A phenylalanine on an exposed strand lies at the center of this site on a BrnT family toxin from Pseudomonadota. The binder is a helical miniprotein of 70 residues. All structures and binding effects described here are computed predictions, and none is a laboratory measurement.

Target sequence: MQFEWDPSKALINMEKHGIDFEDAIYVFAAPTLEFPDTRKDYGETRIIALGILDGRVLVVVYTDRADVRRIISARKANDHEQRTYHAALARRSPPDC

Starting binder: MSDEELKKMFEESPAAFMQYLLDVAEKGAEEEVKKTGDEAALSIAGMYKSPEAQRALNILYEMMGKNFDD

Modelled complex:
């Protein structure tokens, strides 16, 4: 999986939310809970991903273009989003080998 | 299931709500694949298109708050 982003949006995101896109992409190395972003028509499919990084739940918005994942925004999850993430993982516990 | 029942479910047990949301999304996607043969219905963008899945997803967004940044 290759990642990309607009450098200007990454700078704005760091200033607003304190999250570096270079770090945020590592949420995808662990289980994520993902939904389509239907808040408006963006002209592309955007996905809202809840994932965990360093014990902290993040909200990462992305869109996929072939085999490249474009990061649009990343921020810390609020309390409701954290509860949603952990509840979903409790449902999806994988069996042990 | 009604919007009011879904909101009550989320408040009482987020785990039960998430199980319901994921179940209806998966069932809708499986039915669409059987009907059309198009496995795109199993994608994140496609699996929430059923009316039941959309209703539950909208409730989730409402309960999570509306502070999503672009």
């Amino acid at each position: 999986m290759q990642f990309e982003w607009d450098p200007s949006k990454a700078l704005i995101n760091m200033e607003k939310h304190g999250i570096d896109f270079e770090d945020a992409i590592y949420v995808f190395a662990a289980p994520t809970l993902e939904f389509p972003d239907t808040r408006k028509d963006y002209g592309e499919t955007r996905i809202i991903a809840l994932g965990i990084l360093d014990g902290r739940v993040l909200v990462v918005v992305y869109t996929d273009r072939a085999d490249v994942r474009r990061i649009i925004s990343a921020r810390k999850a609020n309390d409701h989003e954290q509860r949603t993430y952990h509840a979903a993982l409790a449902r999806r516990s994988p069996p042990d080998c | 299931m009604s919007d009011e029942e879904l909101k009550k479910m989320f408040e009482e047990s987020p785990a039960a709500f998430m199980q319901y949301l994921l179940d209806v999304a998966e069932k809708g996607a499986e039915e669409e694949v059987k009907k059309t043969g198009d496995e795109a219905a199993l994608s994140i963008a496609g699996m929430y298109k059923s009316p039941e899945a959309q209703r539950a997803l909208n409730i989730l967004y409402e309960m999570m708050g509306k502070n999503f940044d672009d």

At the start, binder residues M18 and L21 (helix 2), I44 and Y48 (a loop), and L57, L60 and Y61 (helix 3) surround that phenylalanine, target F35. Each step edits the parent sequence, meaning the best binder so far, and edits carry forward only when they improve on it.

Step 1 is Q19->E in helix 2, where the glutamine rests against target R91. Predicted affinity is about the same. The glutamate also lies against R91, but forms no salt bridge despite its opposite charge.

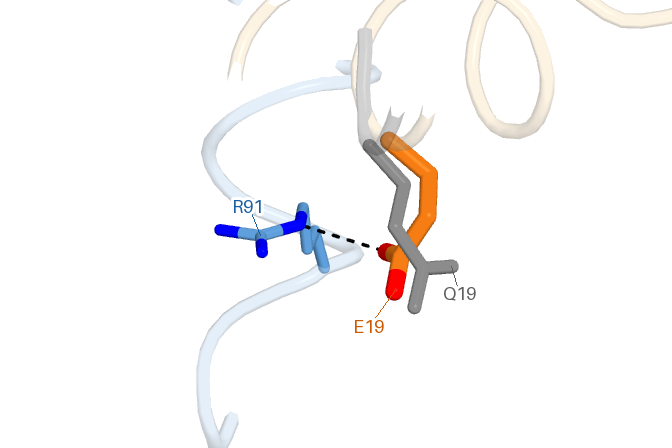
Q19->E beside target R91, with the old side chain gray, the new one orange and target residues blue. Each close-up shows one of several predicted models, with close polar atoms joined by dashes; the discussion ignores those that don't recur across predictions.

Step 2 is Y48->M + Q54->L. The tyrosine covers target F35 and P36 and hydrogen-bonds to the E34 backbone, while the helix 3 glutamine grazes target T38. The variant is predicted to bind worse and cannot be placed reliably. Losing the tyrosine's ring and hydroxyl is a plausible cause, though neither edit is tested alone.

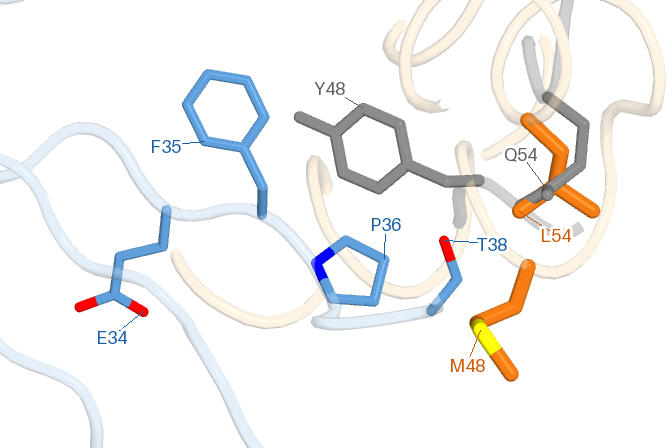
Y48->M + Q54->L with target E34, F35, P36 and T38.

Step 3 combines E26->Y + Y48->E + Y61->F + D70->H. Besides binder Y48, this involves E26, salt-bridged to target R91, and D70, which brushes target R46. Binder Y61 contacts target F35 and I48 and hydrogen-bonds to the P36 backbone. Predicted affinity falls sharply, leaving no dependable pose. A charge beside target F35 may be costly, but several polar bonds are removed too.

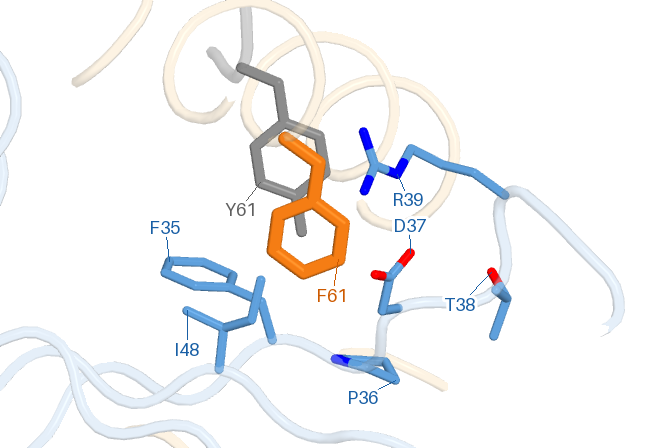
Y61->F with target F35 to R39 and I48.

Step 4 is F10->Y + L22->M + S50->M + Y61->L. Binder F10 in helix 1 skims target H80 and T84, binder L22 leans on target R91, and binder S50 has no lasting partner. The score hardly moves. The new leucine meets target D37, T38, R39 and I48, and binder N58 gains a hydrogen bond to T38, which may offset the lost bond to target P36.

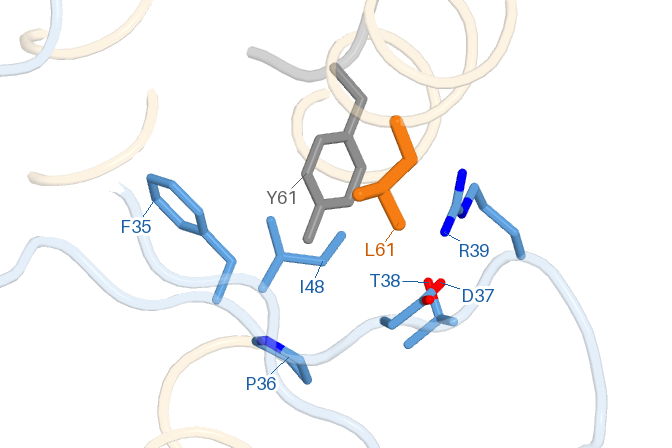
Y61->L with target F35 to R39 and I48.

Step 5 tries M18->V + L22->Q + Y48->E + L57->I. Binder M18 spans target L33, F35, T84 and A88, and L22 meets target R91. Binder Y48 and L57 both cover target F35 and P36. The result is inferior by the score, and its placement is uncertain. The nonpolar cover over F35 probably suffers, but no single edit can be blamed.

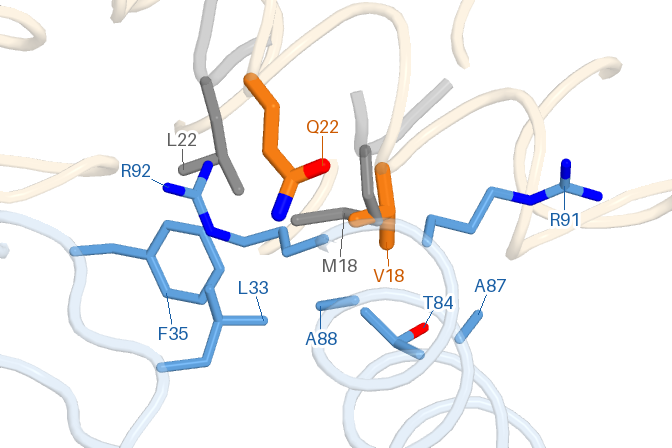
M18->V + L22->Q with target L33, F35, T84, A88 and R91.

Step 6 is F10->Y alone, at the light contact with target H80 and T84. The modelled interface improves, and the edit enters the parent sequence. The tyrosine settles against H80, binder E11 hydrogen-bonds to H80 through its backbone, and binder P14 meets target H80 and R83. The added hydroxyl seems to suit this polar stretch of target helix.

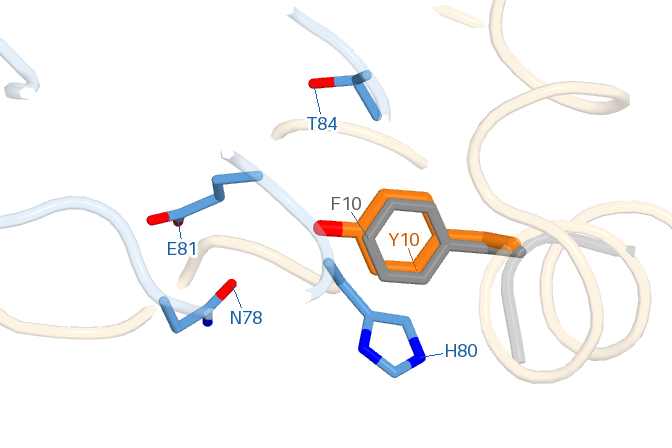
F10->Y, with the old binder laid onto the new pose, near target N78, H80, E81 and T84.

Step 7 is D70->Q at the binder's C-terminus, where the aspartate only grazes target K9. By the model, this variant is less likely to bind. The glutamine sits loosely by target K16 and H17, while binder E11 and P14 lose target H80. Removing a negative charge near lysines may matter, but such faint local contacts explain little.

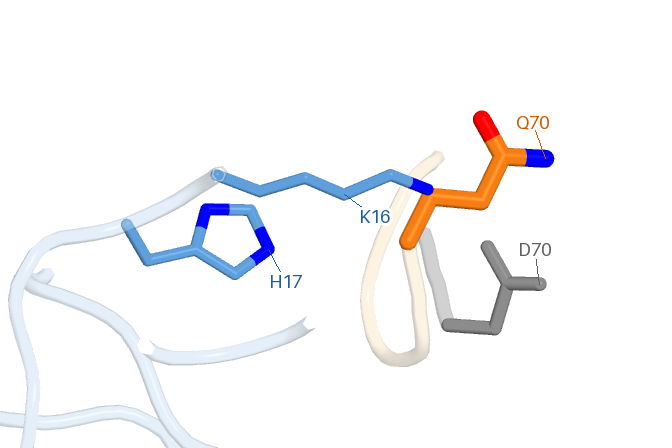
D70->Q, with the old binder laid onto the new pose, near target K16 and H17.

Step 8 is Q19->N + L22->F + K66->G + F68->Y. Binder Q19 now hydrogen-bonds to target A87 and R91, and L22 touches target A88 and R91. In the binder's tail, K66 has no stable contact and F68 lies on target R39, I48 and V59. Predicted affinity rises, and all four edits are kept. The asparagine retains R91, the new phenylalanine reaches target L33, and the tyrosine hydrogen-bonds to target E81. Fuller nonpolar packing, the added bond and a glycine's flexibility could each contribute.

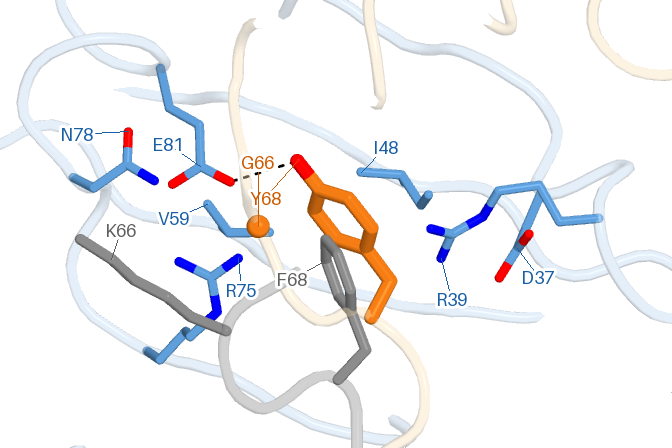
F68->Y + K66->G with target R39, I48, V59, R75, N78 and E81.

Step 9 is P14->T in helix 2, where the proline now only skims target R83 and A87. This design is superior by the score and becomes the parent sequence. Threonine fits against both residues and hydrogen-bonds to R83, so the gain likely comes from a small side chain that adds a polar group.

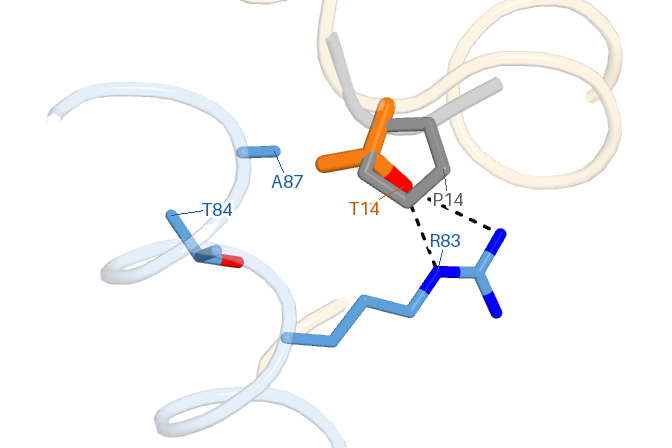
P14->T with target R83, T84 and A87.

Step 10 pairs A15->V + D70->Q. The alanine brushes target A87. The aspartate by now has a salt bridge to target K16 and hydrogen bonds to K9 and H17. Predicted binding is essentially unchanged. Valine sits closer against A87, while glutamine gives up those polar bonds, so a gain and a loss may cancel.

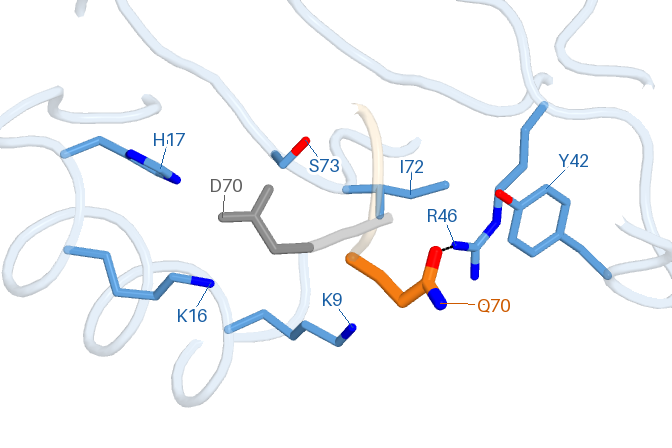
D70->Q with target K9, K16, H17, R46 and I72.

Step 11 is A15->L + L60->M, changing the same alanine and a leucine that rests on target F35. The variant scores level with the parent sequence. Binder L15 reaches target R91, and M60 touches target F35 and T84. Both positions appear to tolerate other nonpolar side chains without clear benefit.

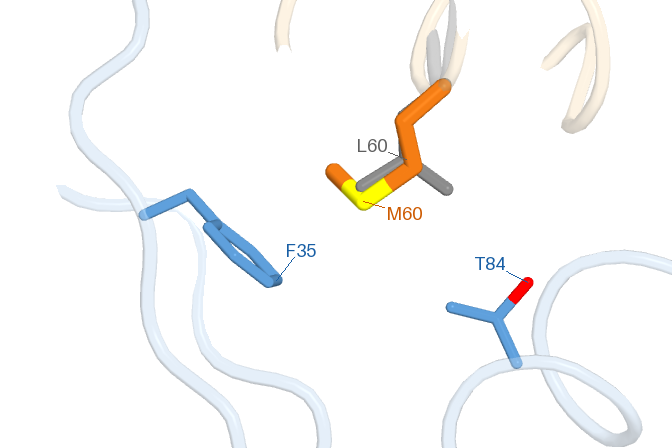
L60->M with target F35 and T84.

Step 12 is A45->Y + Q54->L. The loop alanine contacts target T45, and the glutamine now hydrogen-bonds to target T38. Predicted affinity holds steady. The tyrosine adds target I47 and the leucine stays against T38, while the tail loses salt bridges to target R39 and K16. Tolerance of Q54->L here points toward Y48->M as the trouble in step 2.

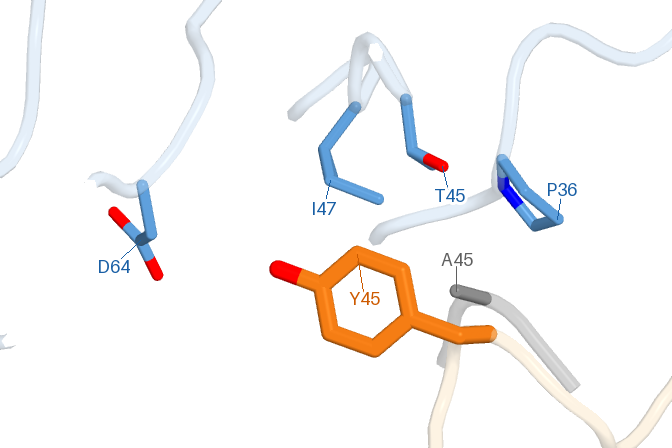
A45->Y with target P36, T45, I47 and D64.

Step 13, Q54->K, replaces that same hydrogen-bond partner of target T38. The design is predicted to bind about as well as before. Lysine finds no lasting contact, suggesting that the bond is dispensable.

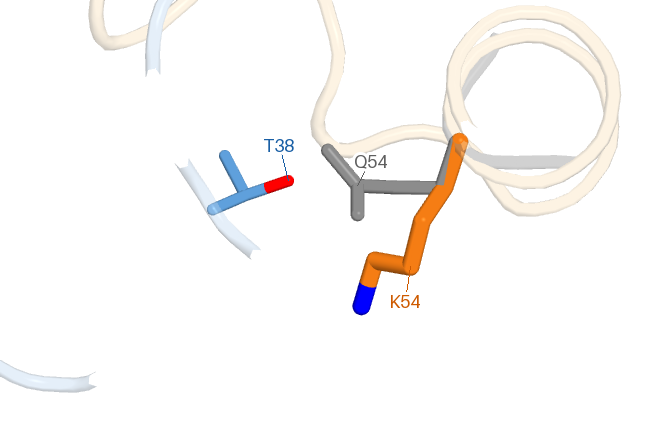
Q54->K beside target T38.

Step 14 is E11->A + F22->I + N67->Y + D70->E. Binder E11 grazes target R83, and F22 covers target L33, F35 and A88. The backbone of binder N67 bonds to target R75, and D70 holds target K9, K16 and H17. The modelled interface deteriorates. Isoleucine meets only target R91, the R75 bond disappears, and the new glutamate keeps just the backbone bond to K9 despite its unchanged charge. Any of these losses could be responsible.

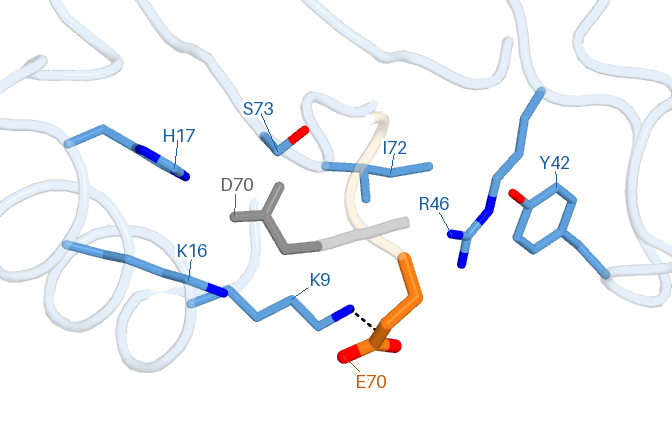
D70->E with target K9, K16, H17 and their neighbors.

Step 15 is L57->G in helix 3, where the leucine lies over target F35 and P36. The variant is predicted to bind far worse. Glycine makes no stable contact, and binder M18 and L21 also come away from F35. The leucine probably supports the whole nonpolar cluster, and glycine may weaken the helix as well.

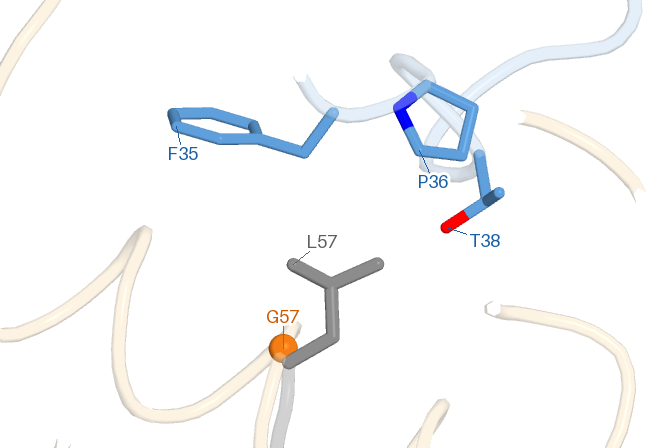
L57->G with target F35, P36 and T38.

Step 16 is E11->M + M47->R. The helix 1 glutamate lightly touches target R83, and the loop methionine has no regular target partner. Predicted affinity rises, and both edits are kept. Binder M11 still only grazes R83 and binder R47 finds no steady partner, so the contacts do not explain the gain.

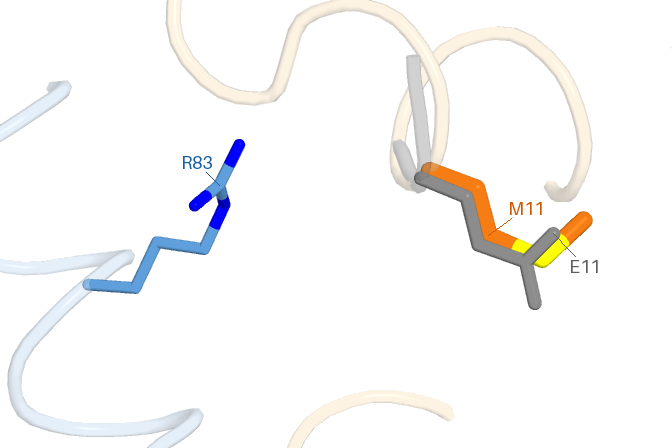
E11->M beside target R83.

The best design is the product of step 16, carrying F10->Y + E11->M + P14->T + Q19->N + L22->F + M47->R + K66->G + F68->Y. It is predicted to bind far better than the start, and its interface is modelled with confidence.

Final binder: MSDEELKKMYMESTAAFMNYLFDVAEKGAEEEVKKTGDEAALSIAGRYKSPEAQRALNILYEMMGGNYDD

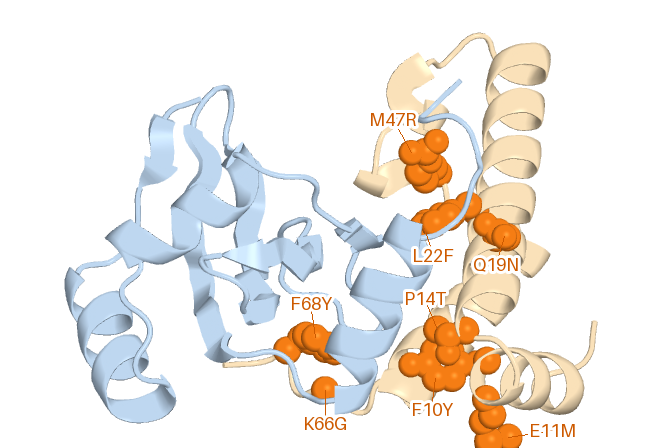
The whole final complex, with the target pale blue, the binder pale orange and side chains that differ from the start as orange spheres.

The predictions favor, above all, a nonpolar enclosure around target L33, F35 and P36, built from binder M18, L21, F22, I44, Y48, L57 and L60. At its rim they favor side chains with a hydroxyl: binder Y10 for target H80 and T84, binder T14 for target R83 and, less certainly, binder Y68 for target E81. Aspartate is the best-supported choice at binder position 70, facing target K16 and H17.

The clearest thing to avoid is stripping the side chain from binder L57. Every variant that replaces binder Y48 also fares worse in the model, though always alongside other edits. Binder position 54 appears permissive, and extra bulk at 15 or 45 brings no predicted advantage in the combinations tried.